Designing an antibody against cold shock protein ScoF

The surface this antibody covers on ScoF, a bacterial cold shock protein, is a set of strands and adjoining loops, where exposed phenylalanines lie beside both basic and acidic side chains. The binder is an Fv, a pair of heavy and light variable domains. All structures and changes in binding described here come from computation, not experiment.

Target sequence: MAEGTIKRLTDKGFGFIDTGTDKDMFFHMSNLEGVRYEELHEGQRVSYTPGEGPKGPRAENVKPV

Starting design: VH: QVQLQQSGPRLVRPSQTLSLTCAISGDSLPLSNNSWNWIRQSPSRGLEWLGYTYVGYVQDNDYAVSVKSRITVNPDTSRNQFTLQLNSVTPEDTALYYCARDLSSSSLAYWGQGTLVTVSS VL: QSALTQPASVSGSPGQSITISCTGTSSNIGYSNFVSWYQQHPDKAPKVLLYYVNKRASGVSSRFSGSKSGNTASLTISGLQAEDQADYHCSSEDSSKNYVFGGGTKLTVL

The predicted pose of the binder on its target:
Amino acid sequence: MAEGTIKRLTDKGFGFIDTGTDKDMFFHMSNLEGVRYEELHEGQRVSYTPGEGPKGPRAENVKPV
Amino acid sequence: QVQLQQSGPRLVRPSQTLSLTCAISGDSLPLSNNSWNWIRQSPSRGLEWLGYTYVGYVQDNDYAVSVKSRITVNPDTSRNQFTLQLNSVTPEDTALYYCARDLSSSSLAYWGQGTLVTVSS
Amino acid sequence: QSALTQPASVSGSPGQSITISCTGTSSNIGYSNFVSWYQQHPDKAPKVLLYYVNKRASGVSSRFSGSKSGNTASLTISGLQAEDQADYHCSSEDSSKNYVFGGGTKLTVL
């Protein structure tokens, strides 16, 4: 499990997590746990599992910390 | 190391389209998971963010409200570069234009060398 | 004019500390902790100093520190040195996802 800060939320049901590294981590709302996408806000801390999707790395098990 | 090299015309006539290119070395635009930004600077307005293209798992763009109707920022993954197009320019668009890449922290860590663009008849 | 208000100029002597303010609104500085500071020497591109209000970018001296209270962010430079003479810009991400900048502050080291 990793932790990061939600950097951006789009109107298309996906967003990006600041990983504390050079590169963002993509997540889709289908990988949220315990929260609805509409309840998230930018700057919010989350935990996640780094994973792989059909187009490359994506976060799984994304939930508020 | 990431480096950004800008190119484009230095003089543009009013009502025309300003087009600038930012070439990237030390990073790969496809699946970069970063935002690629255009910023301009003038004595009267200081630094002014214009917009970005985000290229990574998905592509996403956003633009400053002040220019949203006239601006396009496009990635060109085959040439590892991205472009600015600003339509219908006026002398108020005269500025030093920069391209920049962010870090995941949303800070702009890598900047091009700047291109001074003058809009005049 | 600029979305964020900075003093036009600040001065200090070598070895002293100075603070540069950056005042916005609840829609930008007060909205989130996406606040950054940039240093710009003449004829150079800006260089990021701080992000997330108070975190130093890689290679930035611990003499640079930041804070935020309400709608005002502050950059403090301690142990002022001649090479710190530059323009300083604050920025924030606002509630509409725009980056906004301050008007800039010219720091003179006397």

Numbering runs sequentially along each chain rather than by an antibody scheme. Binder residues are marked heavy or light, and unmarked residues belong to ScoF. Each mutant is built on and compared with the current lead, initially the starting design.

Heavy Ser35, in CDR-H1, has no lasting contact with the target. What does heavy Ser35Asp do?

Prediction: Binding is much stronger, and this mutant becomes the current lead. The aspartate forms salt bridges with Lys7 and Arg8. Pairing with these neighbouring positive charges probably outweighs any repulsion from nearby Asp24.

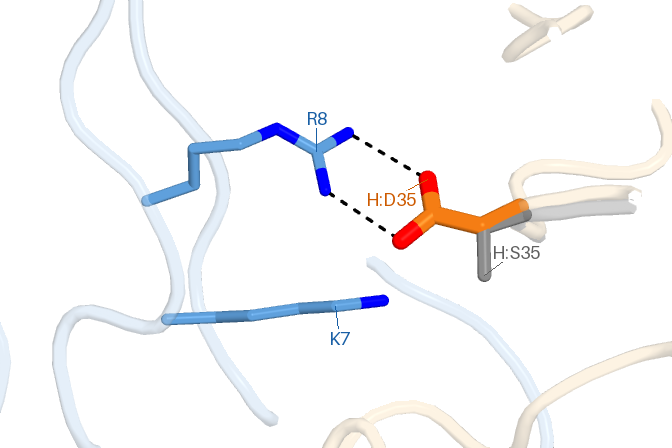
Heavy Ser35Asp beside Lys7 and Arg8, with the old side chain gray, the new one orange and target residues blue. In every panel, a dashed line is a polar contact in that particular model; the description keeps to bonds found in a majority of the models.

Light Phe34 in CDR-L1 rests against Lys7 and Gly43, while light Glu93 in CDR-L3 lies near Glu42. What follows from light Phe34Leu with light Glu93Arg?

Prediction: The pair makes binding much stronger, and both edits join the current lead. The leucine keeps the same partners, and the arginine makes a salt bridge with Glu42, despite sitting near Arg8. Turning repulsion into attraction is a plausible reason, though neither edit is tested alone.

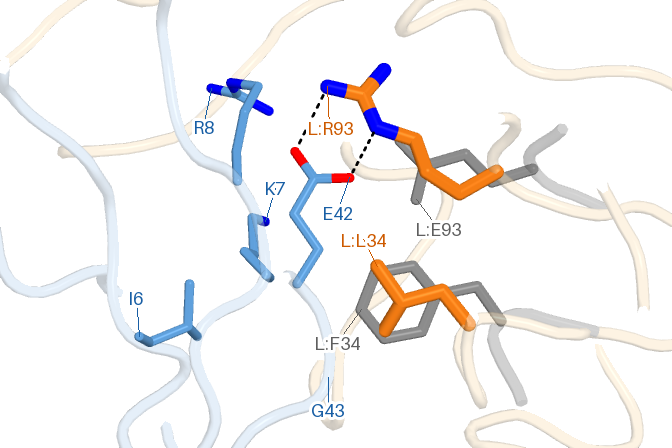
Light Phe34Leu and light Glu93Arg with Lys7, Arg8, Glu42 and Gly43.

Light Leu34 now touches Lys7 and Gly43. In CDR-L3, light Lys97 pairs with Glu42 and hydrogen-bonds to the Leu9 backbone. How do light Leu34Phe and light Lys97Gly fare together?

Prediction: Binding is weaker. The restored ring meets Lys7, Glu42 and Gly43, but the glycine only grazes Glu42. Losing the lysine's polar contacts may be the cost, although the ring could share responsibility.

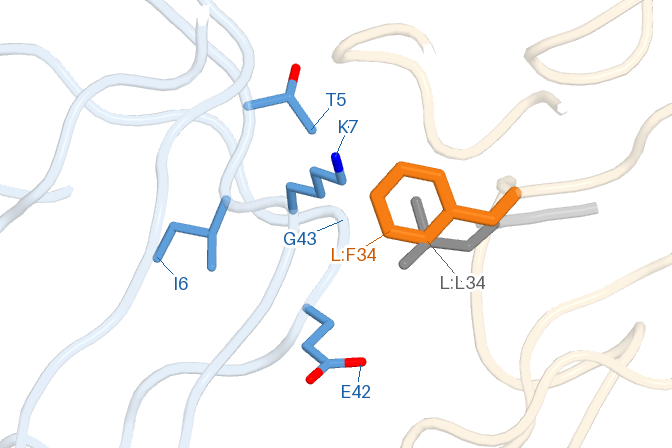
Light Leu34Phe beside Lys7, Glu42 and Gly43.

Heavy Asp60 in CDR-H2 forms a salt bridge with Lys12 and touches Phe14, while light Arg93 pairs with Glu42. What about heavy Asp60Ile with light Arg93Leu?

Prediction: Binding becomes much weaker. The isoleucine lies against Phe14 and Phe16, and the leucine against Glu42, but both salt bridges vanish. Nonpolar contact seems a poor substitute for these charge pairs.

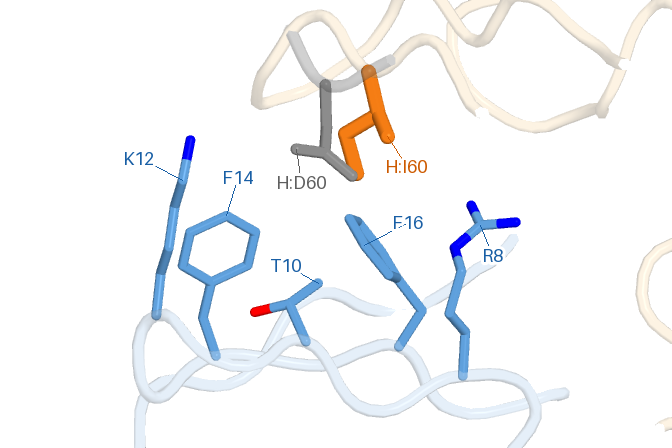
Heavy Asp60Ile with Lys12, Phe14 and Phe16.

Heavy Asp35 pairs with Lys7 and Arg8. What happens when heavy Asp35Glu lengthens it by one carbon?

Prediction: The result is weaker binding. The glutamate holds Arg8 but loses Lys7, suggesting that the shorter acid places its charge better between them.

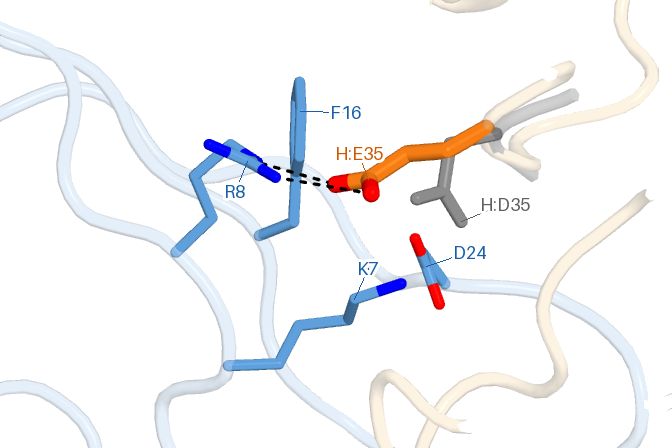
Heavy Asp35Glu near Lys7, Arg8 and Asp24.

Heavy Tyr57 in CDR-H2 nestles against Phe26, Gly53 and the stretch from Lys55 to Arg58, hydrogen-bonding to Arg58. How does heavy Tyr57Ser compare?

Prediction: It binds much more weakly. Serine touches Phe26 and bonds to the Pro57 backbone, but is probably too small to fill the space the ring occupied.

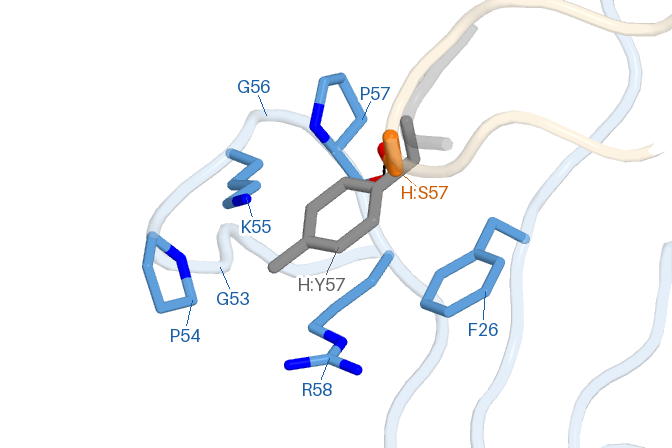
Heavy Tyr57Ser with Phe26 and the stretch from Gly53 to Arg58.

Heavy Asp60 contacts both Lys12 and Phe14. What does an aromatic ring do there, in heavy Asp60Phe?

Prediction: Binding is much weaker. The ring meets Thr10 and Phe14, the Lys12 salt bridge is gone, and CDR-H3 loses contacts with Asp18. As the isoleucine mutant also suggests, this position seems to need charge more than nonpolar surface.

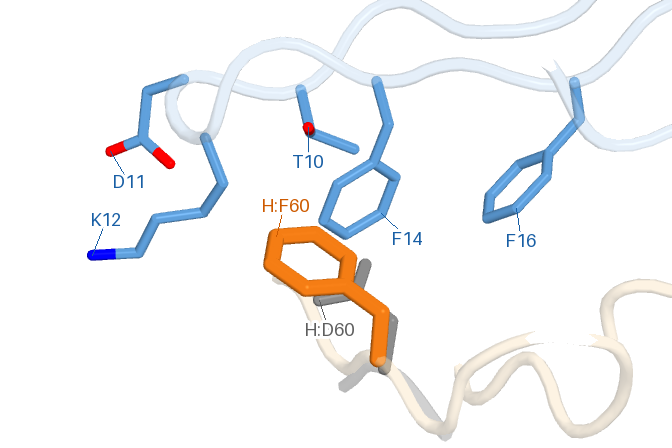
Heavy Asp60Phe beside Thr10, Lys12 and Phe14.

In CDR-H3, heavy Ser104 brushes Lys7, and heavy Ser105 sits against Lys7 and Asp18. What comes of heavy Ser104Tyr with heavy Ser105Lys?

Prediction: Much weaker binding follows. Neither new side chain makes more than glancing contact, heavy Ser106 loses its hydrogen bonds to Asp18, and heavy Ser107 leaves Asp22. Added bulk, or positive charge near Lys7 and Arg8, may displace the loop.

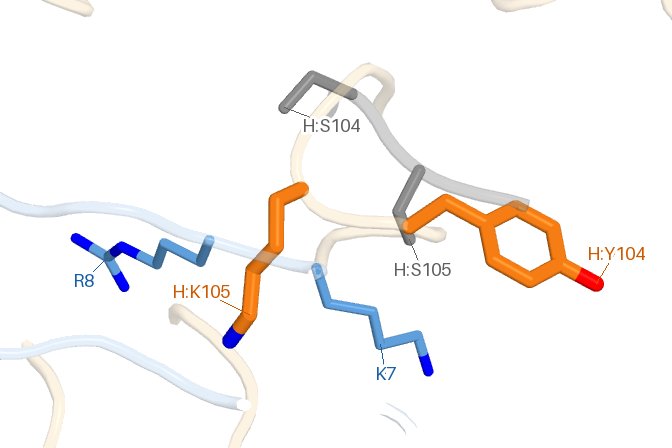
Heavy Ser104Tyr and heavy Ser105Lys near Lys7 and Arg8, with the old binder overlaid on the new pose.

Heavy Asn34 in CDR-H1 hydrogen-bonds to the Asp22 backbone. What is the effect of heavy Asn34His?

Prediction: Binding is much weaker, although histidine keeps that bond and adds packing against Asp22. Its own contacts do not explain this; the larger ring may disturb CDR-H3, which loses contacts with Asp18.

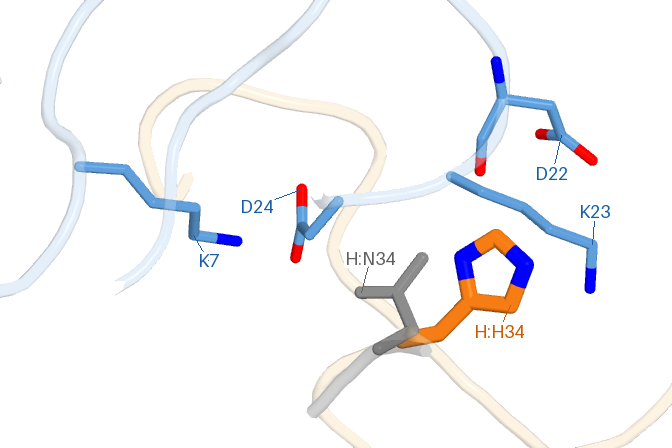
Heavy Asn34His with Asp22, Lys23 and Asp24.

Heavy Tyr57 lies against Phe26 and the loop leading to Arg58, and heavy Arg101 in CDR-H3 pairs with Asp22. How do heavy Tyr57Trp and heavy Arg101Lys perform?

Prediction: Together they give much weaker binding. Tryptophan covers a similar patch, trading the Arg58 hydrogen bond for bonds to the Gly56 and Pro57 backbones, while the lysine finds no stable partner. Either edit could be responsible, so keeping a side chain's chemical class is no guarantee.

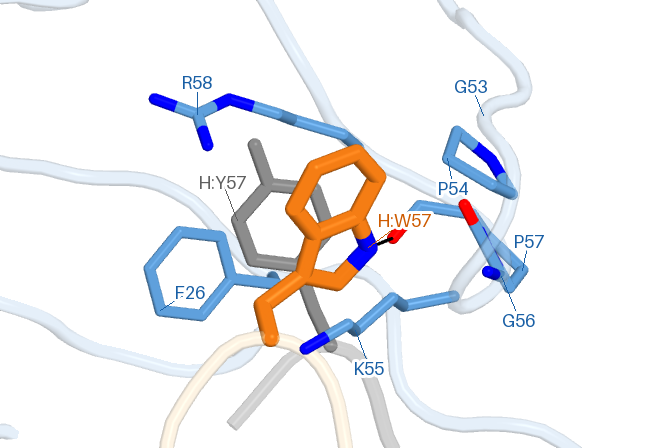
Heavy Tyr57Trp with Phe26 and the stretch from Gly53 to Arg58.

Heavy Leu31 in CDR-H1 bonds to Lys23 through its backbone, and light Tyr31 in CDR-L1 touches and hydrogen-bonds to Glu42. What about heavy Leu31Pro with light Tyr31Leu?

Prediction: This mutant binds much more weakly. Neither new residue holds the target, though other CDR-H1 residues pick up Lys23. Proline restricts the backbone and leucine lacks tyrosine's hydroxyl, and either may matter.

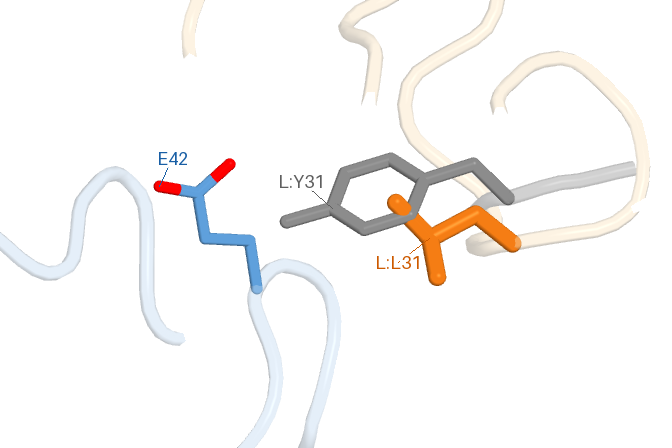
Light Tyr31Leu beside Glu42.

Heavy Asn33 in CDR-H1 touches Lys23 and shares a backbone hydrogen bond with Asp24, while light Ser32 in CDR-L1 skims Glu42. What do heavy Asn33Lys and light Ser32His bring?

Prediction: They bring much weaker binding. The lysine preserves the asparagine's contacts and the histidine reaches His41, but heavy Asp102 loses its salt bridge to Lys7 and heavy Tyr52 its hydrogen bond to Arg8. The cost may therefore be indirect.

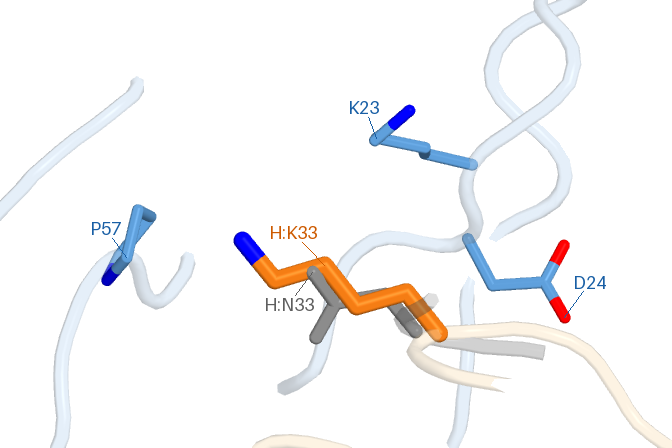
Heavy Asn33Lys with Lys23, Asp24 and Pro57.

Heavy Leu31 engages Lys23 only through its backbone. Does heavy Leu31His change anything?

Prediction: Binding is weaker. The backbone bond survives, so local contacts offer no explanation, though CDR-H3 loses some contact with Lys7 and Asp18.

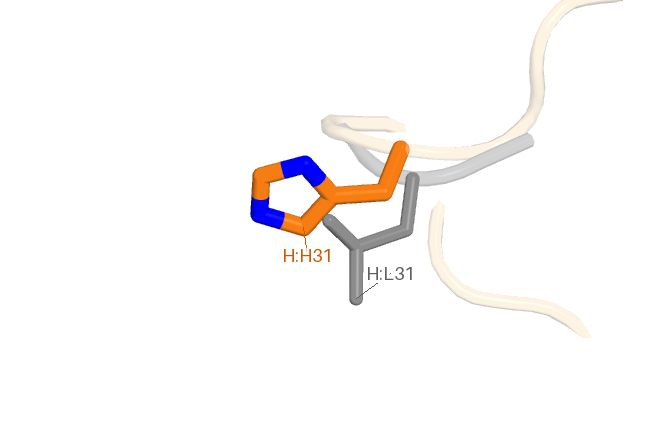
Heavy Leu31His, with no target residue near enough to draw.

Heavy Asn33 meets Lys23 and Asp24, and light Tyr31 hydrogen-bonds to Glu42. Where do heavy Asn33Tyr and light Tyr31Arg take the design?

Prediction: Binding comes out weaker, even though the new tyrosine adds contact with Pro57 and the arginine forms a salt bridge with Glu42. Lost CDR-H3 contacts with Asp18 may offset those gains.

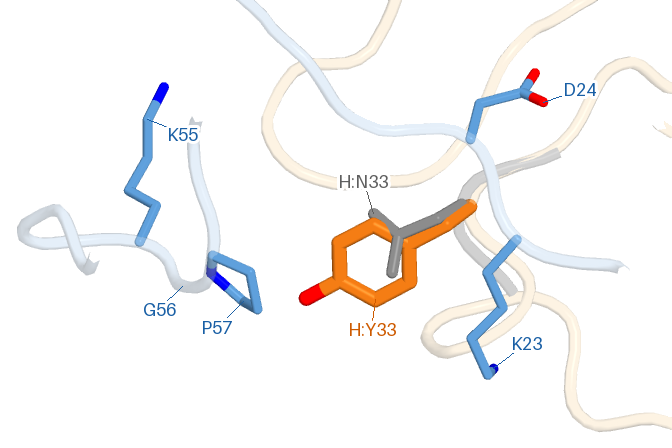
Heavy Asn33Tyr near Lys23, Asp24 and Pro57.

Heavy Val58 in CDR-H2 sits against Phe14, Phe16 and Phe26, and heavy Asn33 against Lys23 and Asp24. What happens with heavy Asn33Phe and heavy Val58Tyr?

Prediction: Binding is much weaker, and the antibody shifts on the target. The phenylalanine reaches Phe26 and Pro57, while the tyrosine exchanges Phe16 for His28. The added rings may crowd a patch that valine fits closely.

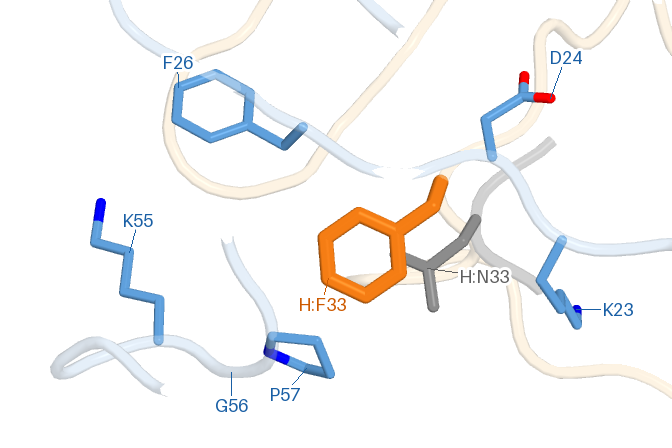
Heavy Asn33Phe with Asp24, Phe26 and Pro57.

Heavy Ser107 in CDR-H3 leans on Asp22. How does heavy Ser107Pro fare?

Prediction: It binds more weakly. Proline makes no lasting contact, and its neighbours change partners, with heavy Ser105 leaving Lys7 and Asp18. The stiffer backbone probably reshapes the loop.

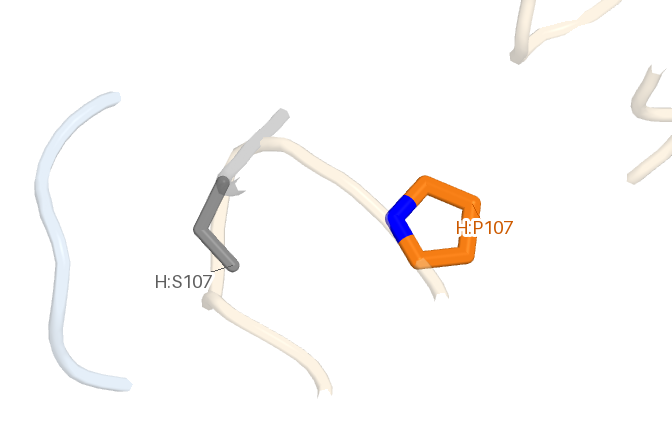
Heavy Ser107Pro, with the old binder overlaid on the new pose and no target residue near enough to draw.

Heavy Ser32 in CDR-H1 makes only faint contact with Asp22 and Lys23. What does an extra methyl group do, in heavy Ser32Thr?

Prediction: Binding is much weaker. Threonine has no stable contact, and the hydrogen bonds from heavy Leu31 to Lys23 and heavy Tyr52 to Arg8 disappear. Branching may distort the loop, but the contacts hardly explain so large an effect.

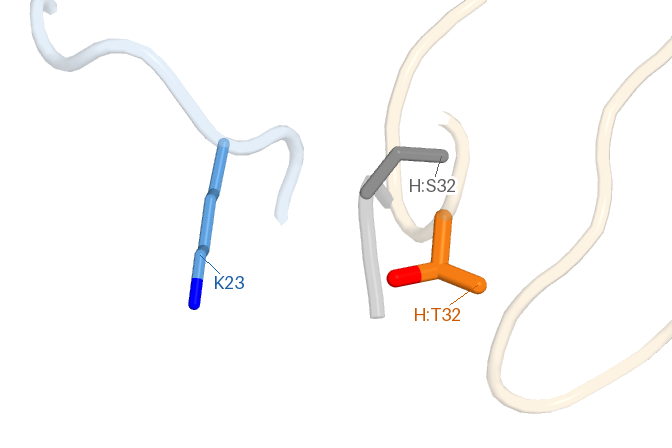
Heavy Ser32Thr beside Lys23.

Heavy Asn33 contacts Lys23 and Asp24, and heavy Tyr54 in CDR-H2 rests on Phe16. What results from heavy Asn33Val with heavy Tyr54Phe?

Prediction: Binding is much weaker. The antibody cannot be placed reliably on the target, so the new contacts and the cause remain unknown.

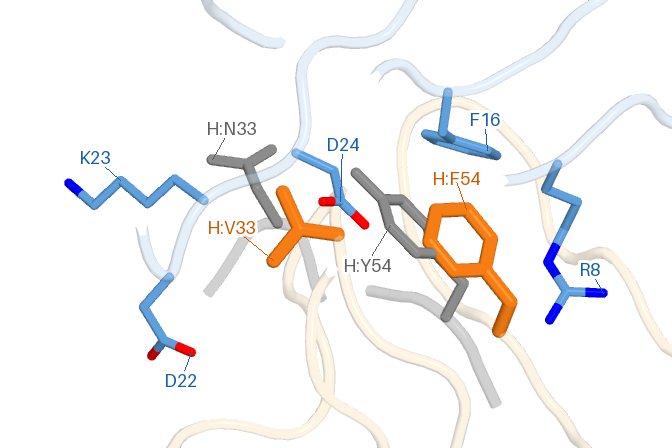
Heavy Asn33Val and heavy Tyr54Phe with Arg8, Phe16, Lys23 and Asp24.

The best design overall carries heavy Ser35Asp, light Phe34Leu and light Glu93Arg. Its predicted binding is much stronger than the starting design's, and its interface is modelled with confidence.

Final design: VH: QVQLQQSGPRLVRPSQTLSLTCAISGDSLPLSNNDWNWIRQSPSRGLEWLGYTYVGYVQDNDYAVSVKSRITVNPDTSRNQFTLQLNSVTPEDTALYYCARDLSSSSLAYWGQGTLVTVSS VL: QSALTQPASVSGSPGQSITISCTGTSSNIGYSNLVSWYQQHPDKAPKVLLYYVNKRASGVSSRFSGSKSGNTASLTISGLQAEDQADYHCSSRDSSKNYVFGGGTKLTVL

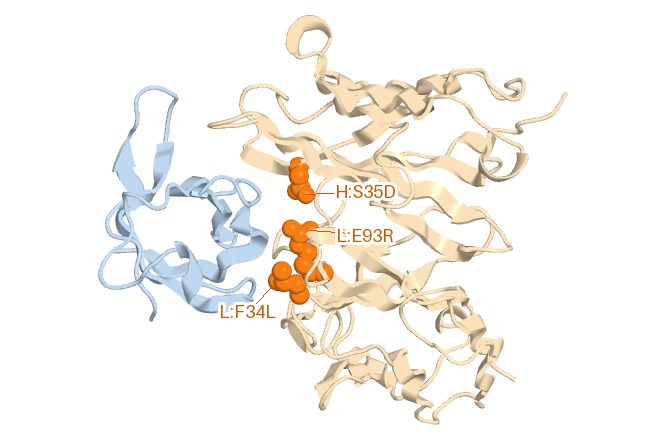
The whole final complex, with the target pale blue, the binder pale orange and side chains that differ from the start as orange spheres.

Against ScoF, the predictions favor matched charges around a closely fitted aromatic patch. The clearest preference is a short acid at heavy position 35, reaching both Lys7 and Arg8. They also favor heavy Asp60 opposite Lys12 and the ring of heavy Tyr57 against Phe26 and the adjacent loop. With less certainty, because the edits come in pairs, they favor light Arg93, light Lys97 and light Tyr31 around Glu42, heavy Arg101 opposite Asp22, and compact heavy Val58 on the phenylalanines.

The predictions argue against trading salt bridges for nonpolar contact, and against adding bulk or proline at heavy positions 31 to 34 or among the CDR-H3 serines near Asp18. Even an edit that keeps or adds contacts of its own can weaken predicted binding, so each is best judged across the whole interface.